# A nanobody against the toxin RelE

The target, addiction module toxin RelE from Gammaproteobacteria: MRVFITDDFAKFMSKTLLSNADIMQVAAEVNSGLFDADLGGVLKKRIGAKGISKRDANRSIIALKRDDRIYFIDGWRKADVSKTGKEIPDKLLDAYRLVGRSLLAANEQQIQKDIQAGLLIEVGSER

The starting nanobody: QVQLVESGGGLVQAGGSLRLSCAASGYTDSIFLMGWYRQAPGKERELVAGIFRSSGTTYYADSVKGRFTISRDNAKNTVYLQMNSLKPEDTAVYYCAAFDRRGGFYEYWGQGTQVTVSS

Folding the sequences together gives this model.
């Protein structure tokens, strides 16, 4: 199982005190089919928080899966989406699907270029 | 709140090029994704291209891949859409959009700019 995060997701992890170990556990769950919704090829999953109140504890993430590759591309706290209406607006979901198709179609050469450019980070690699 | 102002639309012959601009102003710090959408008469608004603000990762609809390039100038808070090899089916109103995570999933839209591609 290989796990990748976007730079934007890494900022979400930092803001919400999610560790690489936390994300590797979430990736194992996604890889085994444990997620809350399949939104046309993009997977939404709720995750628990540690050391935070229950009202701010719930987080949601957007994951992509193909074979043994798991990508995390975005995340948010439930408290940050308290407005009425859809949690994910339709036009944002379109963008996630487009991002998903692009990332999942990439070959290893393109993945390494994205890593060198700082657009992707492989989690659980030796450092 | 965020304001988006598009420019650069117009009439062009098939095979030609246009460059669209979208200037963002206001409280832009929490914008994580900007993009271009288009709406042809009688059709729903569709995503054309997107760019993540921090990483600069770009994504394209299959119908424009290889012909359109989205880019960004961080100093000007501006995104661009370079449209090459234009086809009559690219005729639409093009909208800039920005997505903000602060306090919920806010979406902001520009006024739209008309692109007309004649055969």
């Amino acid at each position: 199982m290989r796990v990748f995060i976007t730079d934007d997701f890494a900022k979400f992890m930092s803001k919400t005190l999610l560790s690489n170990a936390d994300i590797m556990q979430v990736a194992a769950e996604v890889n085994s089919g444990l997620f809350d919704a399949d939104l046309g090829g993009v997977l939404k999953k709720r995750i628990g928080a540690k050391g935070i109140s229950k009202r701010d504890a719930n987080r949601s993430i957007i994951a992509l899966k193909r074979d043994d590759r798991i990508y995390f591309i975005d995340g948010w706290r439930k408290a940050d989406v308290s407005k009425t209406g859809k949690e994910i607006p339709d036009k944002l979901l379109d963008a996630y699907r487009l991002v998903g198709r692009s990332l999942l179609a990439a070959n290893e050469q393109q993945i390494q270029k994205d890593i060198q450019a700082g657009l992707l980070i492989e989690v659980g690699s030796e450092r | 709140q965020v304001q988006l102002v598009e420019s650069g639309g117009g009439l062009v012959q098939a095979g030609g090029s246009l460059r669209l601009s979208c200037a963002a102003s206001g409280y832009t710090d929490s914008i994580f994704l900007m993009g271009w959408y288009r709406q042809a008469p009688g059709k729903e608004r569709e995503l054309v291209a997107g760019i993540f603000r921090s990483s600069g990762t770009t994504y394209y609809a299959d119908s424009v891949k290889g012909r359109f390039t989205i880019s960004r100038d961080n100093a000007k808070n501006t995104v661009y859409l370079q449209m090459n090899s234009l086809k009559p089916e690219d005729t639409a109103v093009y909208y800039c959009a920005a997505f903000d995570r602060r306090g919920g999933f806010y979406e902001y839209w520009g006024q739209g700019t008309q692109v007309t591609v004649s055969s």

The nanobody's framework and binding loops lay against a target helix bearing Lys91, Leu92, Ala95, Leu98 and Val99. CDR2 also reached the target's Asp7, Asp8 and Lys11, while CDR3 met Asp74 and Trp76 on a strand and the stretch from Asp80 to Pro89. Numbering is sequential along each chain.

Every structure and outcome here came from computational prediction, not from experiment. Each design was compared with the parent sequence, the best one up to that point.

## 1. Arginine 101 to tryptophan

The binder's Arg101, in CDR3, formed a salt bridge with the target's Asp74 and lay against Trp76. The replacement was predicted to make a looser binder. No reliable pose emerged, perhaps because an indole cannot supply the charge that Asp74 paired with.

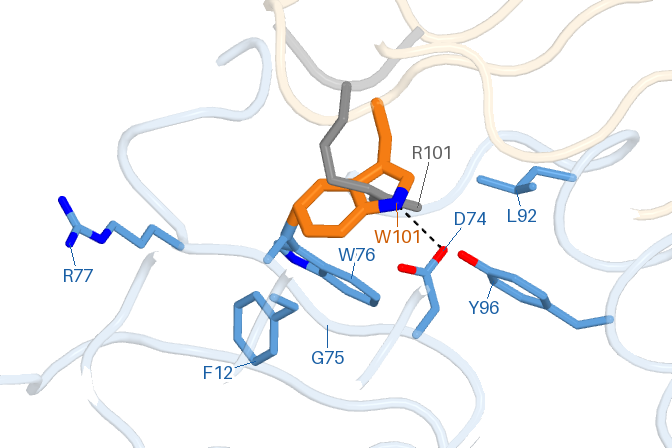
Arginine 101 (old side chain, gray) to tryptophan (new, orange), with the target's Asp74, Trp76 and neighbors in blue. Dashes in these pictures mark polar contacts in a single prediction; the discussion ignores those that don't recur across predictions.

## 2. Phenylalanine 105 to alanine

Phe105, also in CDR3, rested on the target's Trp76, Val81, Glu87, Pro89 and Leu92. With alanine, the modelled hold was about unchanged, and the parent was kept. Ala105 made no lasting contact, suggesting that the ring contributed less than its broad footprint implied.

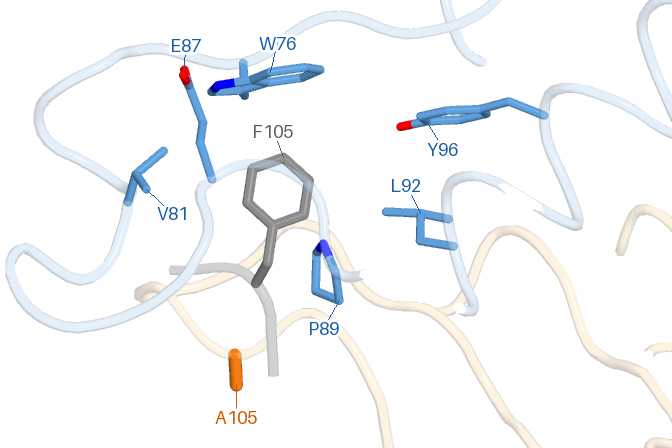
Phenylalanine 105 to alanine, near the target's Trp76, Pro89 and Leu92.

## 3. Arginine 101 to aspartate

This replacement reversed the charge facing the target's Asp74. The design showed a loss in predicted affinity. Its placement was uncertain; removing the salt bridge and bringing two carboxylates together were plausible causes.

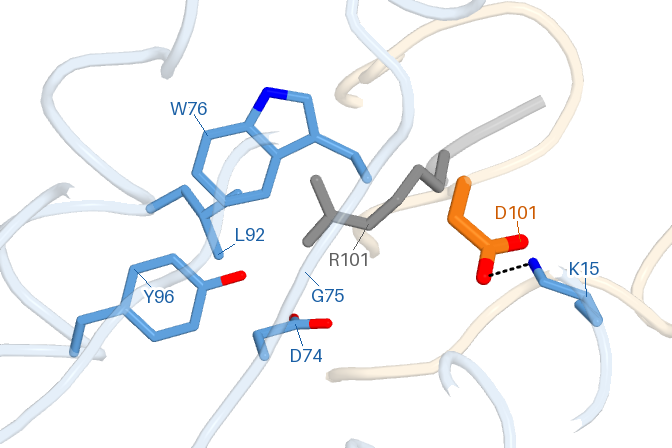
Arginine 101 to aspartate, near the target's Asp74 and Trp76.

## 4. Arginine 101 to leucine

Leucine offered a hydrocarbon surface where arginine had met the target's Asp74 and Trp76. It was predicted to bind more loosely, and no dependable pose was found. Nonpolar bulk apparently could not stand in for the charged group.

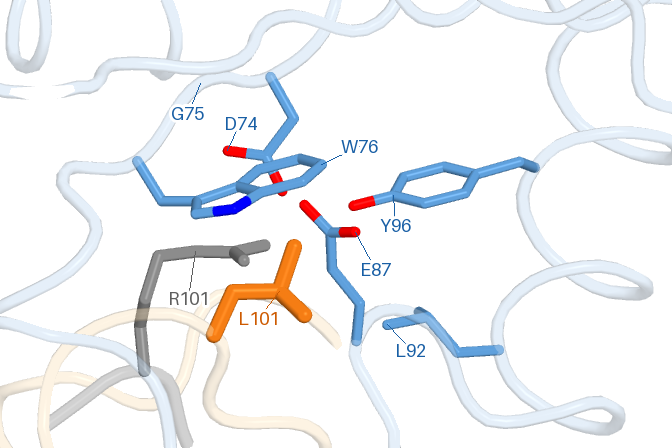
Arginine 101 to leucine, beside the target's Asp74 and Trp76.

## 5. Phenylalanine 99 to leucine

Phe99, in CDR3, lay on the target's Lys91 and Leu92. With leucine, the computed hold loosened. The pose was unresolved, but a flat ring may have covered those side chains better than a smaller, branched group.

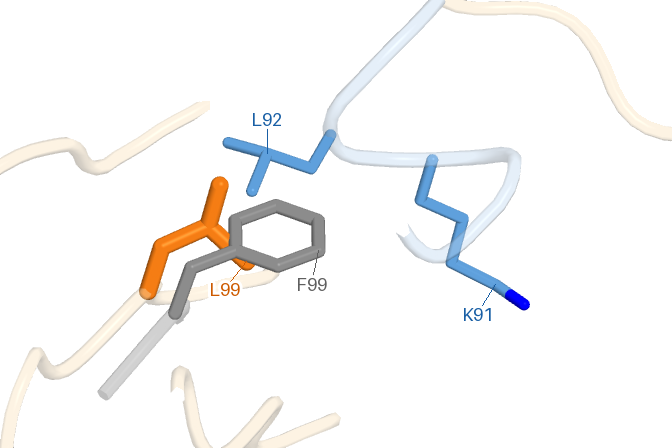
Phenylalanine 99 to leucine, with the target's Lys91 and Leu92.

## 6. Glycine 103 to alanine

Gly103, in CDR3, only grazed the target's Asp80. After the replacement, predicted affinity fell and the binder had no secure placement. The loop may have needed a backbone conformation that glycine adopts more readily.

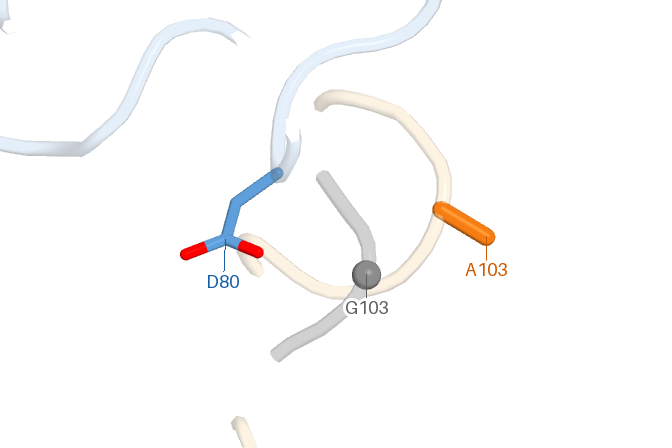
Glycine 103 to alanine, beside the target's Asp80.

## 7. Glycine 104 to phenylalanine, phenylalanine 105 to tyrosine

Gly104 shared a main-chain hydrogen bond with the target's Asp80, and Phe105 covered the patch around Pro89. Together the replacements gave a looser binder in the model, without a trustworthy pose. Added bulk may have distorted CDR3, though neither change was isolated.

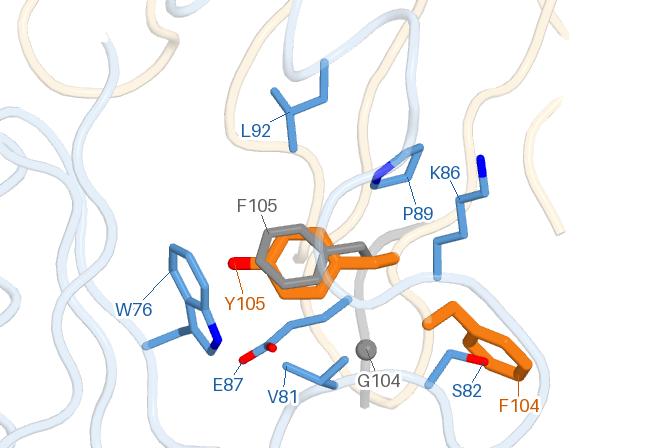
Glycine 104 to phenylalanine and phenylalanine 105 to tyrosine, near the target's Val81, Glu87 and Pro89.

## 8. Serine 55 to phenylalanine, glycine 104 to arginine

Ser55, in CDR2, touched the target's Asp7, while Gly104 bonded to the backbone of Asp80. With both enlarged, the predicted hold weakened. No convincing pose remained, and crowding at either position could have been responsible.

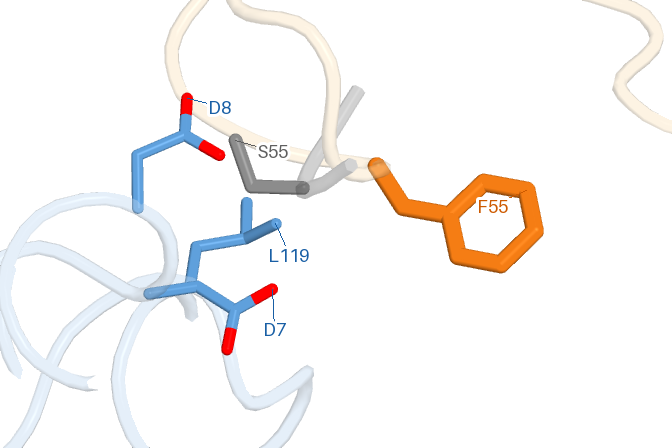
Serine 55 to phenylalanine, near the target's Asp7 and Asp8.

## 9. Phenylalanine 32 to glutamate, tyrosine 59 to isoleucine

Phe32, in CDR1, contacted the target's Leu92; Tyr59, in CDR2, spanned Leu98, Val99 and Ser102. The design lost computed affinity and could not be placed reliably. A charge beside leucine, or poorer coverage of the helix, might each explain this.

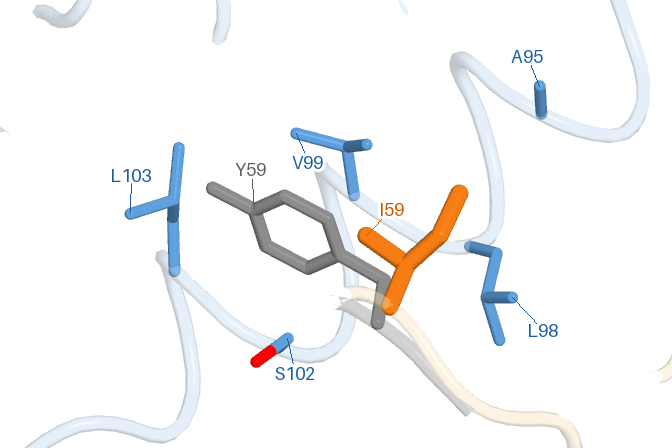
Tyrosine 59 to isoleucine, overlaid on the parent's pose near the target's Leu98, Val99 and Ser102.

## 10. Arginine 101 to alanine

Alanine cut away the side chain that reached the target's Asp74 and Trp76. The binder was predicted to be looser, again with no settled pose. Since large, small, nonpolar and acidic substitutes all fared worse, the lost salt bridge was the likeliest common cause.

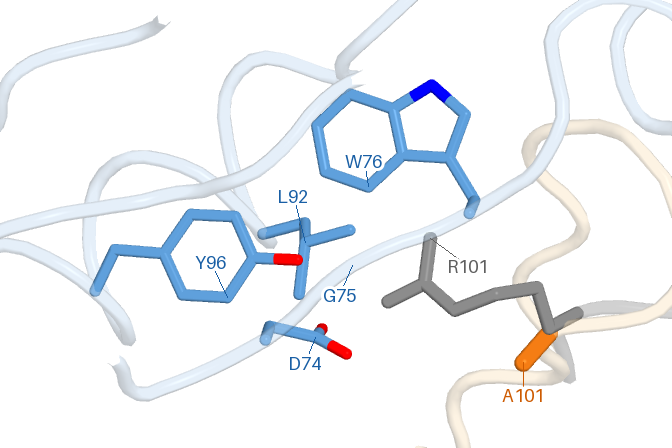
Arginine 101 to alanine, overlaid on the parent's pose near the target's Asp74 and Trp76.

## 11. Phenylalanine 105 to leucine, glutamate 107 to aspartate

In CDR3, Phe105 lay across the target's Pro89 and its neighbors, and Glu107 brushed Pro89 and Lys91. With this pair, the modelled hold slackened. The pose was doubtful, so contacts could not show which replacement mattered.

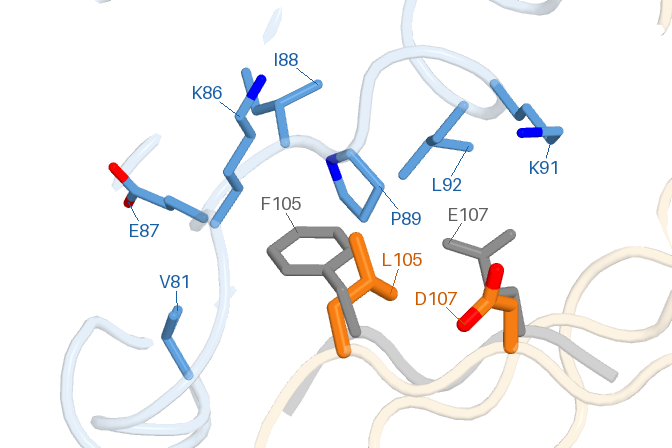
Phenylalanine 105 to leucine and glutamate 107 to aspartate, near the target's Glu87, Pro89 and Lys91.

## 12. Leucine 33 to phenylalanine, threonine 58 to alanine

Leu33, in CDR1, scarcely reached the target's Leu92 and Ala95; Thr58, in CDR2, had no stable contact. The design showed a large gain in predicted affinity and became the parent.

Phe33 settled against the target's Ala95, while Ala58 remained uninvolved. The binder's Phe52 and Arg101 gained contacts with the target's Tyr96 and Val81 respectively, although Gly104 lost its bond to Asp80. The ring may have filled space above the small alanine, but the replacements were not tested separately.

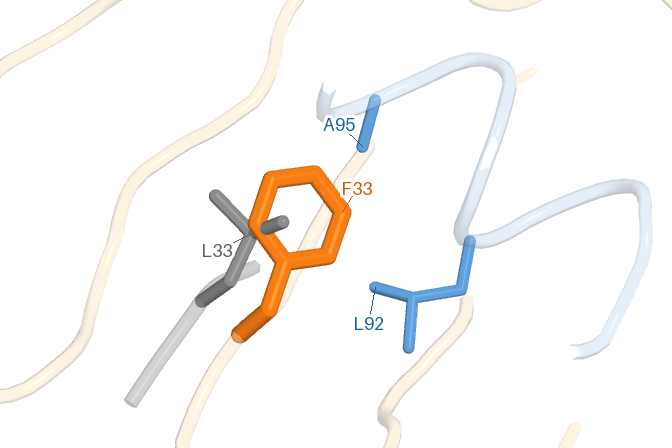
Leucine 33 to phenylalanine, with the target's Leu92 and Ala95.

## 13. Phenylalanine 52 to tyrosine, glycine 103 to valine

Phe52, in CDR2, touched the target's Asp8, Tyr96 and Val99, and Gly103's backbone now bonded to Ser82. The replacements were predicted to make a looser binder.

Tyr52 lost the target's Tyr96, and Val103 only skimmed Asp80 and Ser82. The binder's Ser54 and Ser55 also lost backbone hydrogen bonds, and Arg101 left the target's Trp76. Either added group could have displaced its loop.

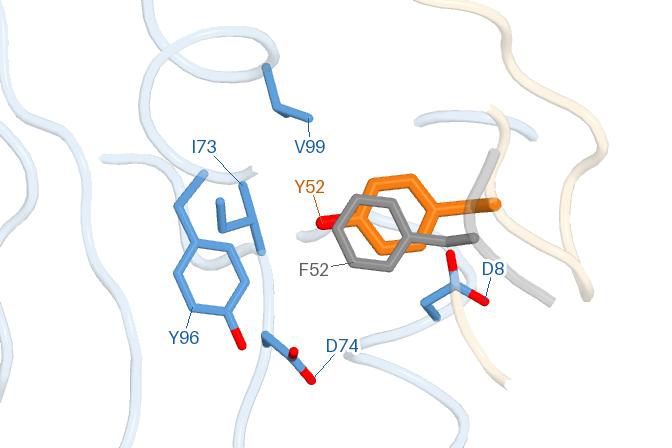
Phenylalanine 52 to tyrosine, near the target's Asp8, Tyr96 and Val99.

## 14. Threonine 57 to alanine

Thr57, in CDR2, pressed against the target's Leu119. With alanine, the computed hold tightened, and the replacement was carried forward.

Ala57 made only slight contact, but the binder's Tyr59 reached the target's Leu103 and Gly103 bonded to Asp80's backbone. Ser54 switched from a backbone to a side-chain bond with the target's Lys11, and Phe52 lost Tyr96. The smaller residue may have let the binder reseat.

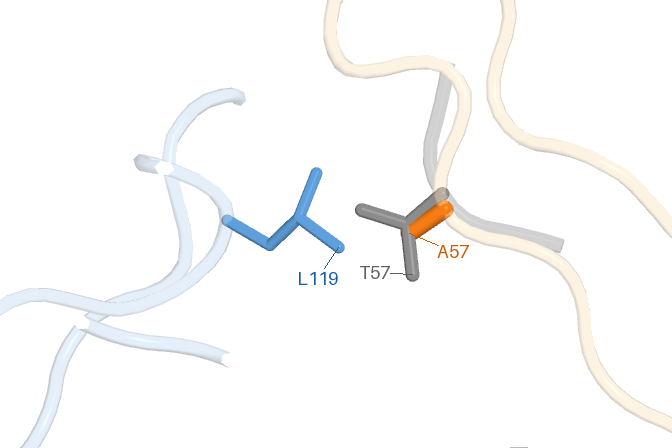
Threonine 57 to alanine, beside the target's Leu119.

## 15. Aspartate 100 to valine

Asp100, in CDR3, had no persistent contact with the target. After its replacement, predicted affinity rose, and this design became the parent.

Val100 made no steady contact either, yet Gly104 recovered its main-chain bond to the target's Asp80, and Ser54 its backbone bond to Lys11. The effect was presumably indirect, perhaps through the shape of CDR3.

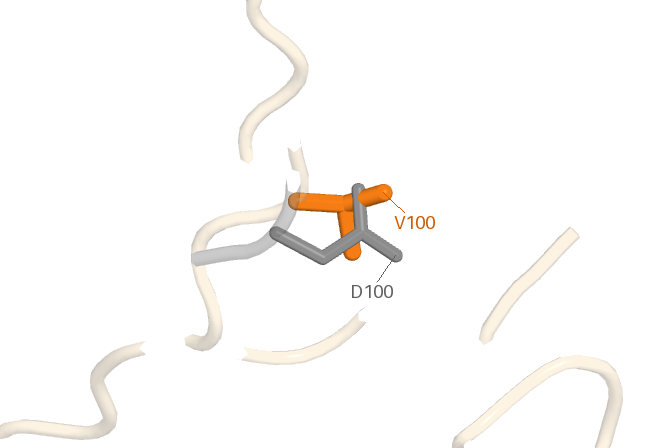
Aspartate 100 to valine, with no target residue near enough to draw.

## 16. Glycine 103 to alanine

Gly103 by now formed main-chain hydrogen bonds with the target's Asp80, Lys83 and Thr84. Alanine made a looser binder in the prediction.

Ala103 lost these bonds and merely grazed the target's Ala79 and Asp80, while the binder's Ser54 shifted its bonding from Lys11 to Asp8. As in designs 6 and 13, a side chain here seemed to hinder the loop's close approach.

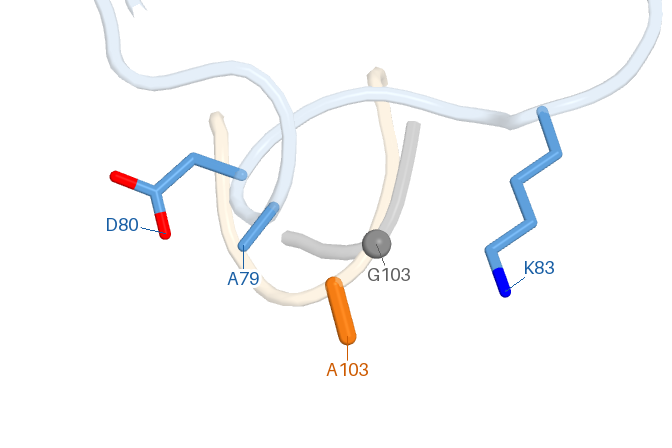
Glycine 103 to alanine, near the target's Ala79, Asp80 and Lys83.

## 17. Arginine 53 to isoleucine, phenylalanine 105 to leucine

Arg53, in CDR2, made no regular contact; Phe105 lay on the target's Trp76, Val81, Ile88, Pro89 and Leu92. With both replaced, the modelled hold strengthened, and the pair was retained.

Ile53 stayed out of contact. Leu105 rested on the target's Glu87 and Pro89, and its backbone bonded to Thr84. The binder's Arg101 gained a hydrogen bond to the target's Tyr96, and Gly103 exchanged Thr84 for Ser82. CDR3 may have fitted better, but Leu105 had also appeared in the less favorable design 11, so it could not be credited alone.

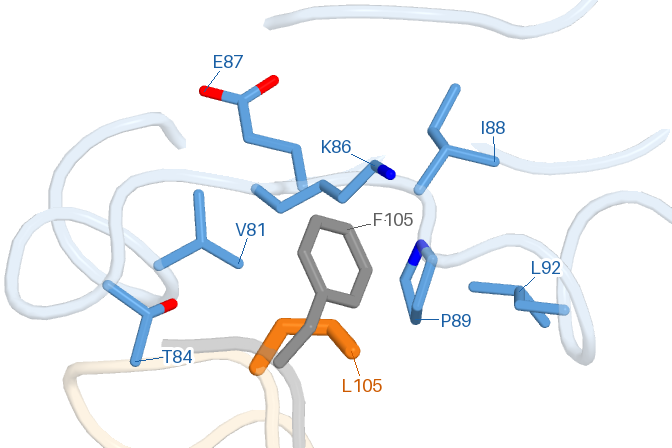
Phenylalanine 105 to leucine, near the target's Thr84, Glu87 and Pro89.

## 18. Glycine 50 to asparagine, phenylalanine 52 to leucine

In CDR2, Gly50 lightly touched the target's Leu98, and Phe52 lay on Asp8 and Val99. The design showed a large loss in predicted affinity.

Asn50 only brushed the target's Ala95, Leu98 and Val99, and Leu52 kept no steady contact. The binder's Ser54 and Ser55 lost the target's Lys11 and Asp7 respectively. The missing ring, or an amide facing a nonpolar surface, may have unseated CDR2.

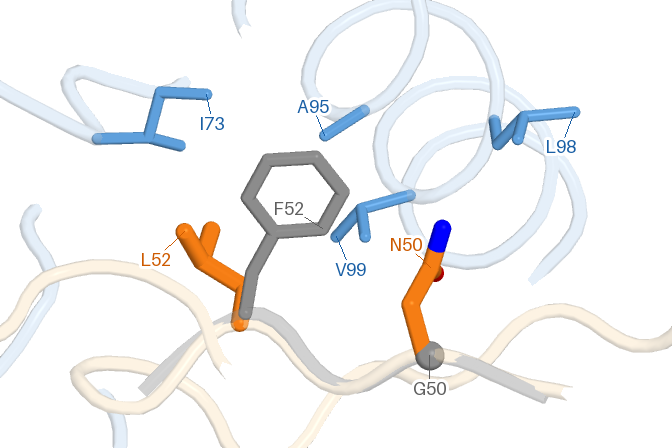
Glycine 50 to asparagine and phenylalanine 52 to leucine, with the parent overlaid on the new pose near the target's Ala95, Leu98 and Val99.

## What the target favored

Design 17 was the best overall, with a confidently modelled interface and far stronger predicted binding than the start. It carried the new residues Phe33, Ile53, Ala57, Ala58, Val100 and Leu105.

Its sequence: QVQLVESGGGLVQAGGSLRLSCAASGYTDSIFFMGWYRQAPGKERELVAGIFISSGAAYYADSVKGRFTISRDNAKNTVYLQMNSLKPEDTAVYYCAAFVRRGGLYEYWGQGTQVTVSS

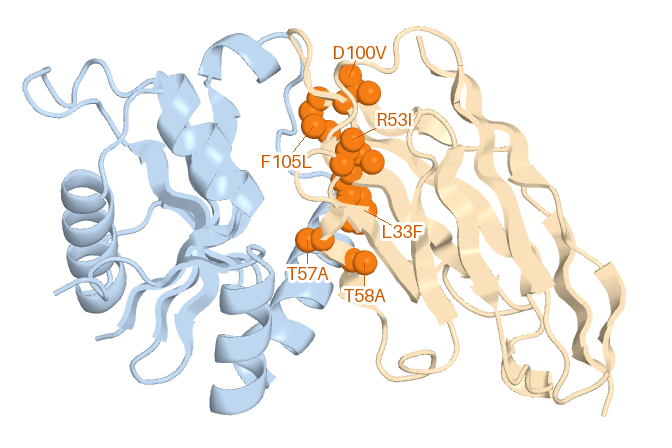
The final complex, with the target in pale blue, the binder in pale orange and the replaced side chains as orange spheres.

The predictions favored aromatic cover for the target's helix from Lys91 to Leu103, supplied by the binder's Phe32, Phe33, Phe52, Tyr59 and Phe99, though only position 99 was tested alone. The framework's Tyr37, Arg45, Leu47 and Trp109 contacted the same helix and were never varied.

The clearest preferences were for arginine at binder position 101, opposite the target's Asp74, and glycine at 103, whose backbone met the target's Asp80, Ser82 and Lys83. Small residues suited binder position 57 and, less certainly, 50 and 104, while serines at 54 and 55 bonded to the target's Lys11 and Asp8. Binder position 105 did not need a ring, and valine was preferred to aspartate at 100.

The changes the predictions argued against were removing the positive charge at 101, adding a side chain at 103 and shrinking the aromatic residues that covered the helix.